User: The target is NADH-quinone oxidoreductase subunit C, part of respiratory complex I. Where does this 63-residue minibinder sit on it?

Target: MNASGGAGVSDSETRTDSREEAQAESLVLQRLREQCGDALREVKVWRNETTVILSRQDLVRVCRFLRDDPDLAFDFLSDVTGVDRLKLPQASPRFEVVYNLYSLQHRRRLRLKVRVDEGEAIPTVTGVWETANWHEREVYDLFGVPFEGHPDLRRILMPDDWEGHPLRKDYPVEASPRWWEEEPA

Starting binder: MDYLELIKERTREYYDDDGNYIYMRYSYLYNYDPNSPYYGWYLLVIEDYYDGEWEKREIWIKR

A model of the two together, with the target as the first chain:
Amino acid sequence: MNASGGAGVSDSETRTDSREEAQAESLVLQRLREQCGDALREVKVWRNETTVILSRQDLVRVCRFLRDDPDLAFDFLSDVTGVDRLKLPQASPRFEVVYNLYSLQHRRRLRLKVRVDEGEAIPTVTGVWETANWHEREVYDLFGVPFEGHPDLRRILMPDDWEGHPLRKDYPVEASPRWWEEEPA
Amino acid sequence: MDYLELIKERTREYYDDDGNYIYMRYSYLYNYDPNSPYYGWYLLVIEDYYDGEWEKREIWIKR
């Protein structure tokens, strides 16, 4: 994601993803393995970015830990985005929700991913970071992933009675205002 | 269009875990062209890149 600085590779540190990079990521991963190790389904380090795959059941407790641990202090949720994996080679589970975290104090980034199939809900993280409220509504609106426990889960860009979720890869490609609505004036 | 006001825009651009290039951009705009049949409507523009192909979808929304 552009806002998350996803493609930003800091030069030669990538080639020497060496002890300096490993030490910084090792602290976050070390703490995660110590306190939440049973939750870590997959860990990827790529171009100075750490990504952790979690099951939906573990999301909230890991998020609380990441926020509350004083040496990690991930106090900022910079983005929540959706991905419809329908047209990718490994399309199951179909949806992926991506959480971009930042620790202002420690100047660290961390990416979390949770994968679910259609009809499966992800626990809300609005109790961890208030900024998740509108991010989760946007993902729900555009992809149709529900967020269990969200205080006001409803569409935010599309009208409340809109049928379908426009960012799904199988969303109809017609250029009409809506499939069932009146013609424009 | 000259008569479209940008309300919100998000772009996702990255390589996934398998090296596939991912690009998706959506723009949510307001149409203030008084001569348009969609005057006062919103427009959602979605631009995807997948497997060497670009797709663009436009959805007019009456709120």

Advisor: The binder lays its four strands across a site of mixed character. The target offers acidic D79 and E138, basic R111 and K113, and loops bearing nonpolar L157, W162, P166 and L167. All structures and outcomes here come from computational prediction, and none from an experiment.

User: Call the best design at each point the parent. What does the binder change R57V do?

Advisor: R57, on strand 4, hydrogen-bonds to the backbone of target P166 and R168 and rests against V173. The mutant ranks lower than the starting design, which remains the parent. Valine keeps the V173 contact, but its side chain cannot donate hydrogen bonds, which probably explains the drop.

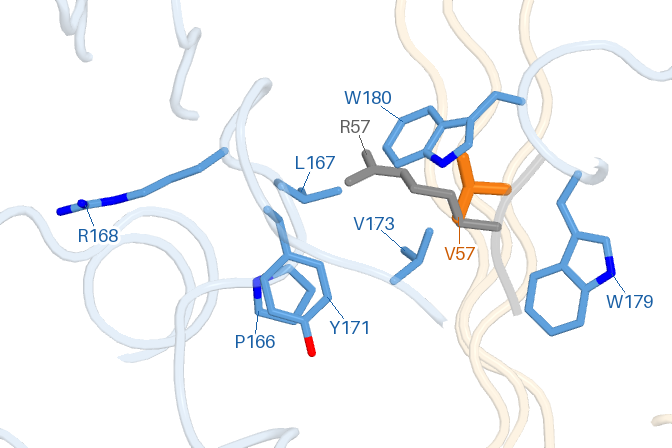
R57V near target P166, R168 and V173, with the old side chain gray, the new one orange and target residues blue. Throughout, dashed lines are the polar contacts of just the one model drawn; a bond that most other predictions lack is treated as absent in the text.

User: What about Y14D?

Advisor: Y14, on strand 1, only grazes target V83. With aspartate the modelled interface improves, and this mutant becomes the parent. D14 forms salt bridges with target R111 and K113, which apparently outweigh its closeness to acidic E96. Nearby contacts shift too: binder D17 gives up K113, and binder R10 gains a hydrogen bond to target H135.

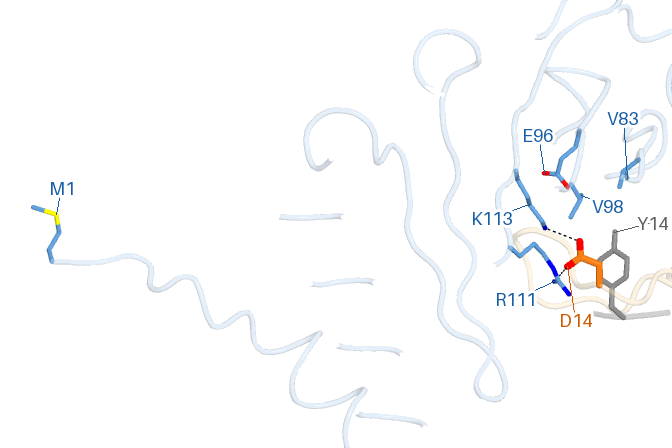
Y14D among target V83, E96, R111 and K113.

User: How does K8F compare?

Advisor: K8, on strand 1, lies against target E138 and L157 and pairs its charge with E138. The mutant scores about level with the parent and is not kept. Phenylalanine still touches E138, and binder R10 gains packing there, perhaps making up for the lost salt bridge.

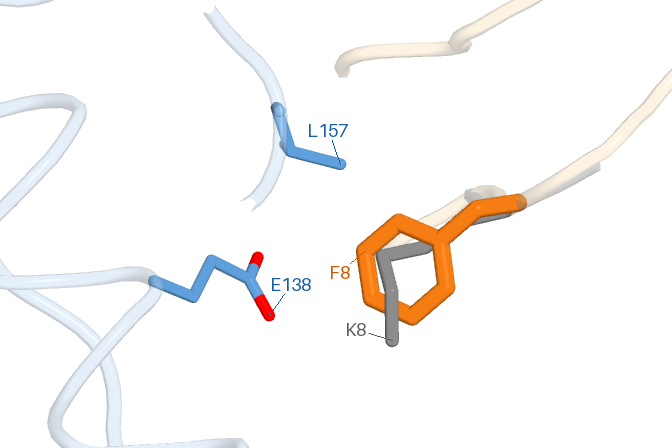
K8F beside target E138 and L157.

User: Does exchanging one positive residue for another, R10K, matter?

Advisor: R10, also on strand 1, bridges target D79 and E138 and hydrogen-bonds to H135. Lysine comes out ahead in the prediction and is carried forward. It keeps both acidic partners, touches target T81, and trades the H135 bond for one to the V80 backbone. Its compact charged tip may fit here better than arginine's broad, flat one.

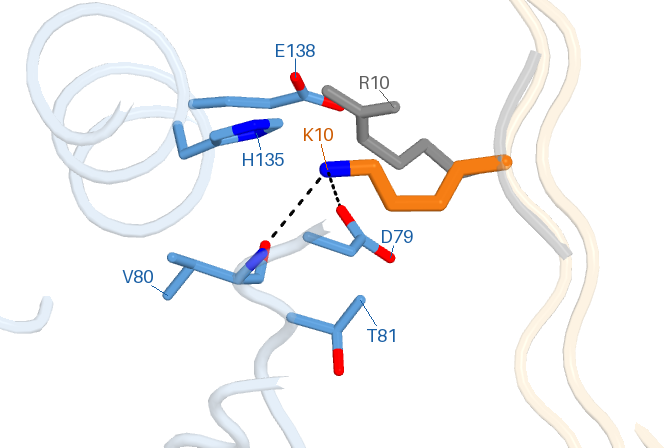
R10K with target D79, V80, T81, H135 and E138.

User: And D17W?

Advisor: D17 sits in a binder loop, close to the target's acidic E42 but salt-bridged to K44, R85 and R115. The change is disfavored by the calculation, so aspartate stays. Tryptophan merely brushes K44, and binder M24 loses target L167. A bulky neutral ring seems a poor match for this mostly basic patch.

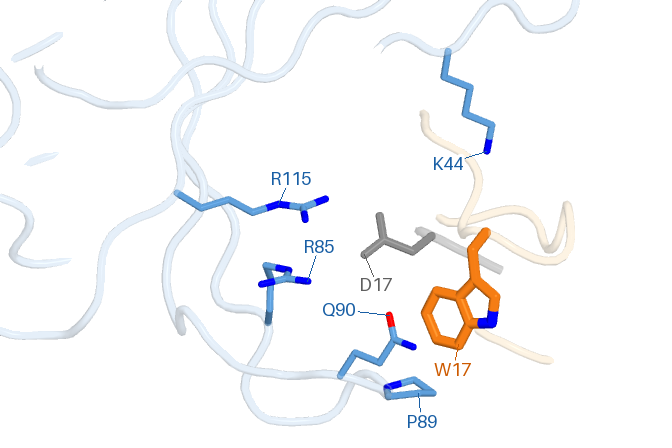
D17W near target K44, R85 and R115.

User: What happens with K10S?

Advisor: K10 links target D79, E138 and the V80 backbone while touching T81. The modelled interface deteriorates, and lysine is retained. Serine hardly reaches either acid, binder K8 loses packing, and binder D14 loses its bridge to target R111. Serine probably lacks both the length and the charge this position needs.

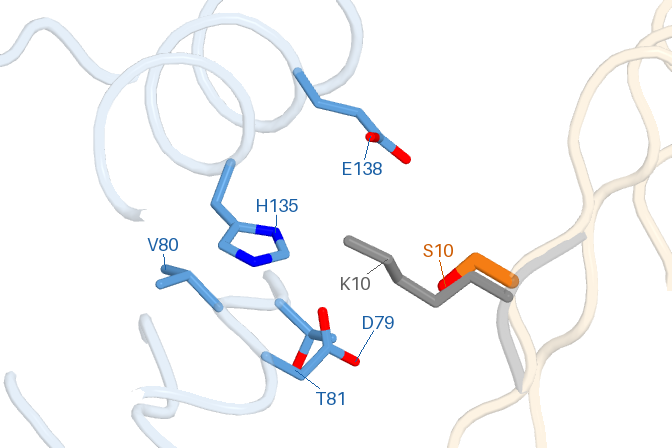
K10S facing target D79, T81 and E138.

User: How does the pair Y38F/I59V fare?

Advisor: Loop residue Y38 leans on target P177 and hydrogen-bonds to its backbone, while I59, on strand 4, touches target W162 and Y171. The ranking is essentially unchanged, and neither change is kept. F38, lacking the hydroxyl, moves to target W179 and E182, and the shorter V59 retains only W162. Gains and losses may cancel, though the two effects cannot be separated.

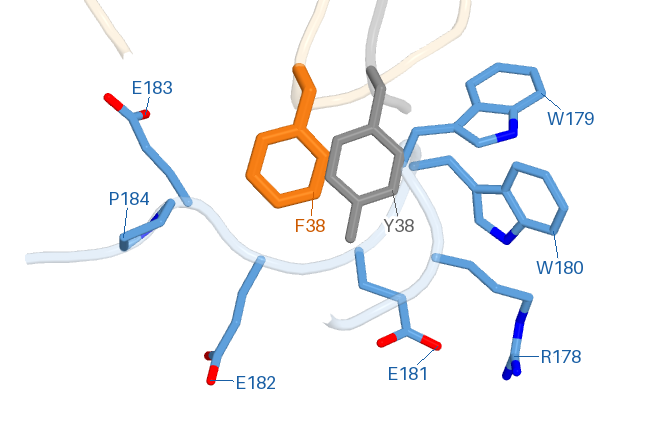
Y38F near target W179 and E182.

User: What does K62N do?

Advisor: K62, in the binder's tail, forms a salt bridge with target E183. The mutant ties with the parent, which stands. Asparagine makes only a faint contact with target P159, suggesting that the lost bridge contributes little, as is common for charge pairs near chain ends.

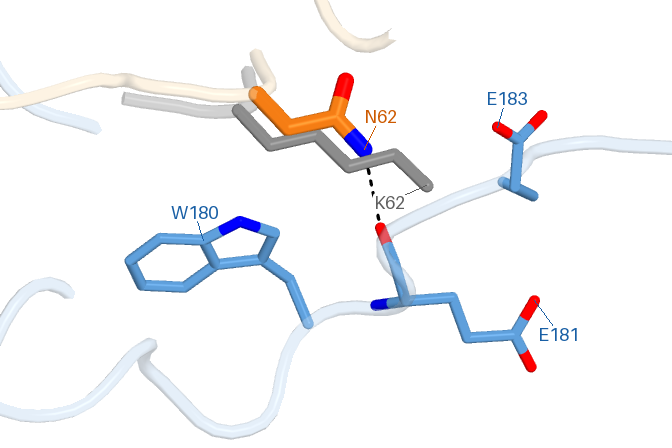
K62N with target W180, E181 and E183.

User: And D16I?

Advisor: D16, at the end of strand 1, has only glancing contact with target K44, L88 and P89. This mutant scores far below the parent and is dropped. Isoleucine settles against L88, while binder D17 loses its bridge to target R85. These modest shifts do not explain so large a fall.

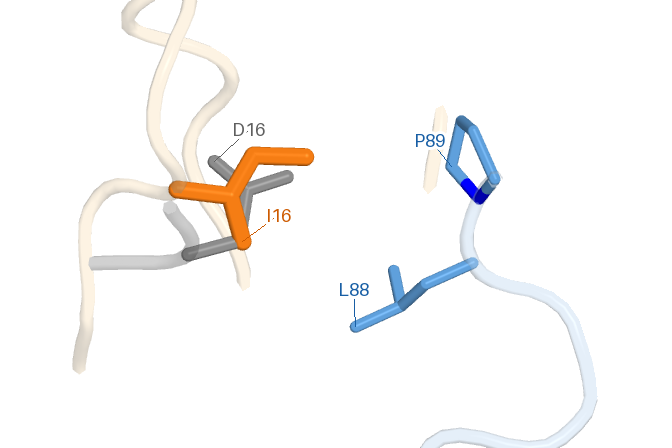
D16I beside target L88 and P89.

User: What is the prediction for L44K?

Advisor: L44, on strand 3, rests against target P166. The mutant ranks far lower, so leucine stays. The binder can no longer be placed reliably on the target, leaving no new contacts to interpret. One plausible cause is the cost of burying a charge against a nonpolar surface.

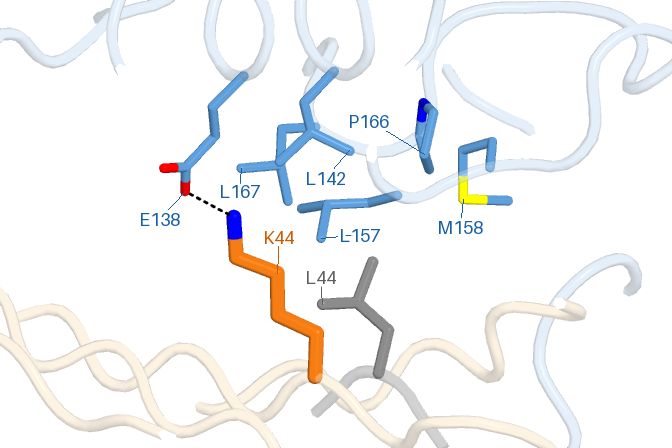
L44K with target L142, L157, P166 and L167.

User: What about removing a side chain with R12G?

Advisor: R12, on strand 1, lies over target T81 and V83. The calculation has no clear preference, and the parent is retained. Glycine scarcely meets that strand, and binder D14 and D17 lose salt bridges. However, D14 picks up target R85 and binder K10 gains a hydrogen bond to H135, so the neighbors may compensate.

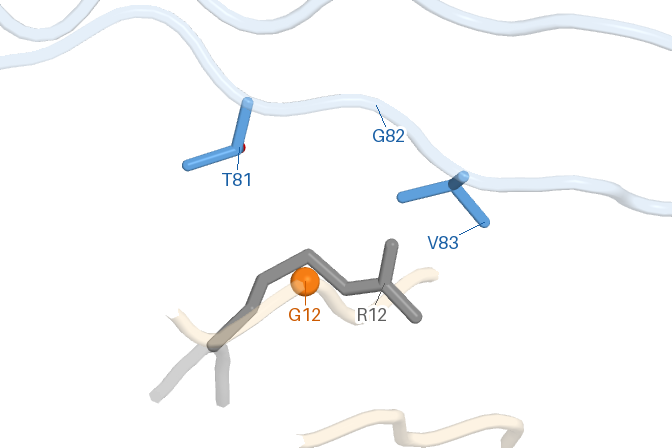
R12G over target T81, G82 and V83.

User: How does D14L compare?

Advisor: D14 pairs with target R111 and K113, near E96. Leucine comes out behind in the prediction and is not adopted. It loses those bridges and only skims target V83, V98 and R111, although binder R12 gains a bridge to D79. Since tyrosine also trails aspartate here, negative charge appears more useful than nonpolar bulk.

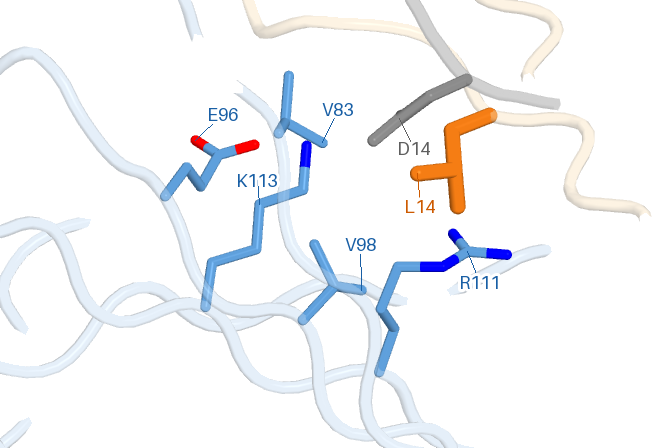
D14L among target V83, V98, R111 and K113.

User: What if the charge is reversed with K10E?

Advisor: K10 sits between target D79 and E138, bonded to the V80 backbone. The mutant scores below the parent, which keeps its lysine. Glutamate puts a negative charge beside both acids, probably replacing attraction with repulsion, and binder K8 loses touch with target L157.

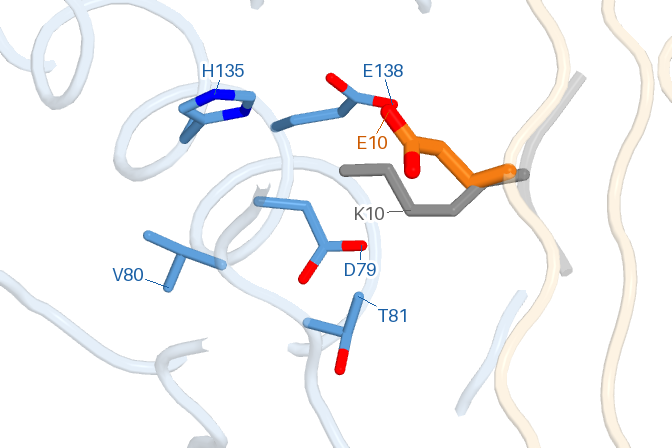
K10E with target D79, V80 and E138.

User: And W41Y/I61V together?

Advisor: W41, on strand 3, contacts target W179, and I61, on strand 4, nestles against M158, P159 and W162. The modelled interface holds about steady, and the pair is left out. Y41 loses W179 and only grazes target E183 and P184, while V61 keeps isoleucine's partners. The W41 contact therefore looks dispensable in this combination.

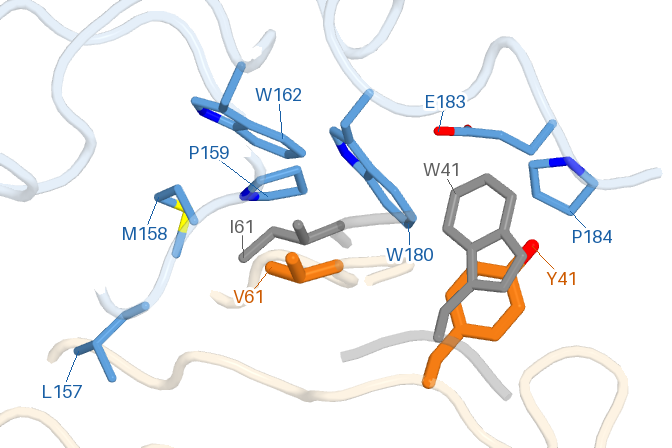
W41Y/I61V with target M158, P159, W162, E183 and P184.

User: What comes of Y38K/K62E?

Advisor: In the parent, Y38 engages target P177 and K62 pairs with E183. The mutant ranks about the same and is not carried forward. K38 has only slight contact with target W179, as does E62 with P159. In line with the earlier changes at these loop positions, neither seems to bear much of the interface.

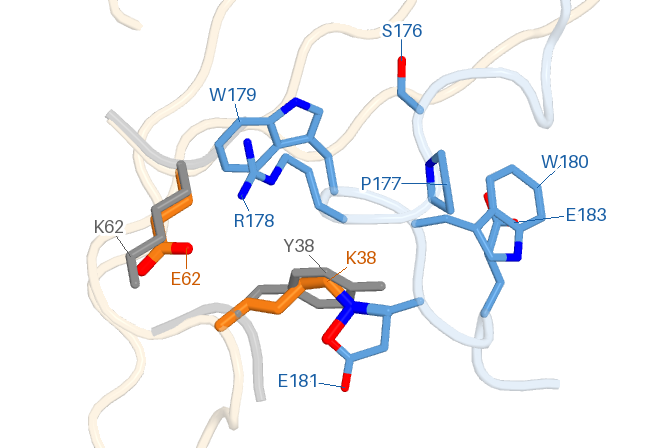
Y38K/K62E near target P177, W179 and E183.

User: How about R12H/D51K?

Advisor: R12 touches target T81 and V83, whereas D51, in a binder loop, has no consistent target partner. The pair is favored by the calculation and becomes the parent. H12 keeps both contacts and adds target V98, while K51 still has no steady partner. Binder M24 gains target F143, and binder D17 loses its bridges to R85 and R115. The histidine ring may suit this strand surface, but D51K also shifts the overall charge, so neither change can take the credit alone.

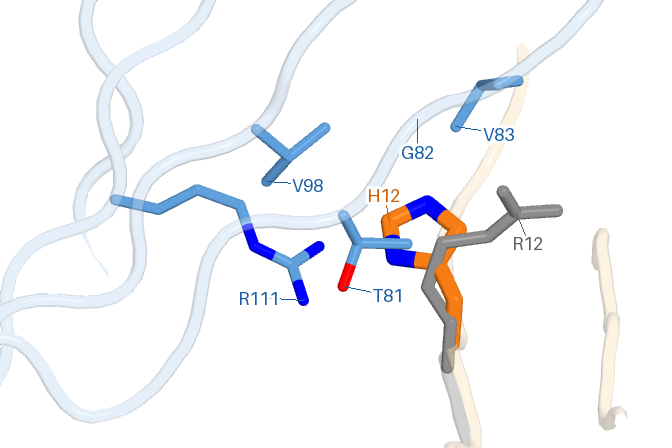
R12H against target T81, V83 and V98.

User: What does Y15N do?

Advisor: Y15, on strand 1, leans against target W46. The mutant comes out even with the parent, so tyrosine remains. Asparagine still touches W46 and adds a hydrogen bond to target K44, while binder D17 switches from K44 to R85 and binder E13 pairs with R47. The contacts seem to be redistributed without net benefit.

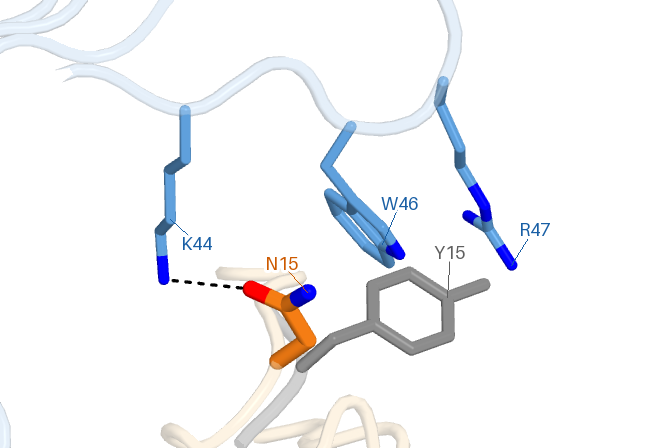
Y15N beside target K44, W46 and R47.

User: And I22F/I61V?

Advisor: I22, on strand 2, touches target L88, and I61 meets M158, P159 and W162. There is no appreciable change in rank, and the parent stands. F22 reaches target V83 as well as L88, and V61 holds the same partners. Binder H12 loses V83, so the larger ring may simply take over a neighbor's contact.

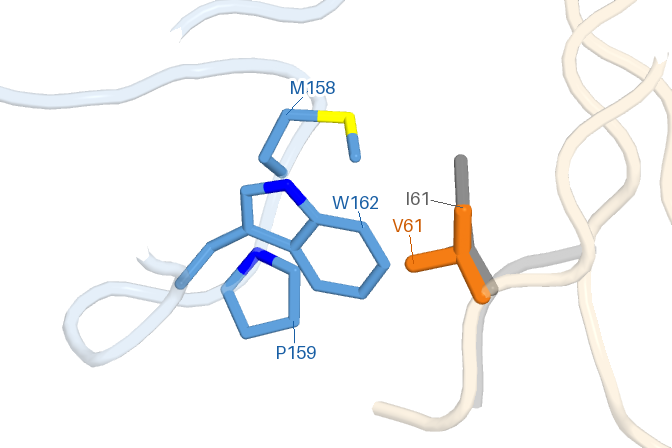
I61V against target M158, P159 and W162.

User: Which design ranks highest overall, and what does this target want from a binder?

Advisor: R10K/R12H/Y14D/D51K ranks highest, far above the start, and its interface is predicted with confidence.

Final binder: MDYLELIKEKTHEDYDDDGNYIYMRYSYLYNYDPNSPYYGWYLLVIEDYYKGEWEKREIWIKR

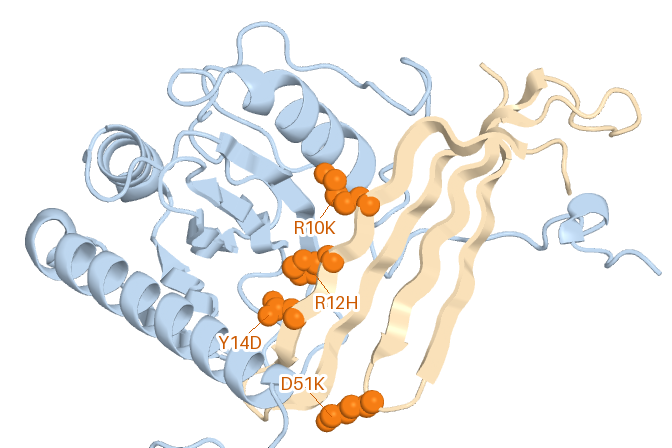
The whole final complex, with the target pale blue, the binder pale orange and side chains that differ from the start as orange spheres.

The predictions favor matched charges along binder strand 1 and the loop after it. Position 10 needs a positive side chain, with lysine the best tried, between target D79 and E138. Aspartate suits position 14, facing target R111 and K113, and outranks tryptophan at 17, near K44. Histidine at 12 is favored together with lysine at 51.

Across the sheet, the predictions favor keeping leucine at binder position 44, against target P166, and arginine at 57, reaching the backbone of the same loop. Binder M24, Y26 and I46 cover target L167, though no mutant tests them. Positions 8, 15, 22, 38, 41, 59, 61 and 62 tolerate the changes tried, several only examined in pairs, without a clear gain.

The changes to avoid, by these calculations, are serine or glutamate at 10, bulky neutral residues at 14 or 17, valine at 57, and above all lysine at 44 or isoleucine at 16.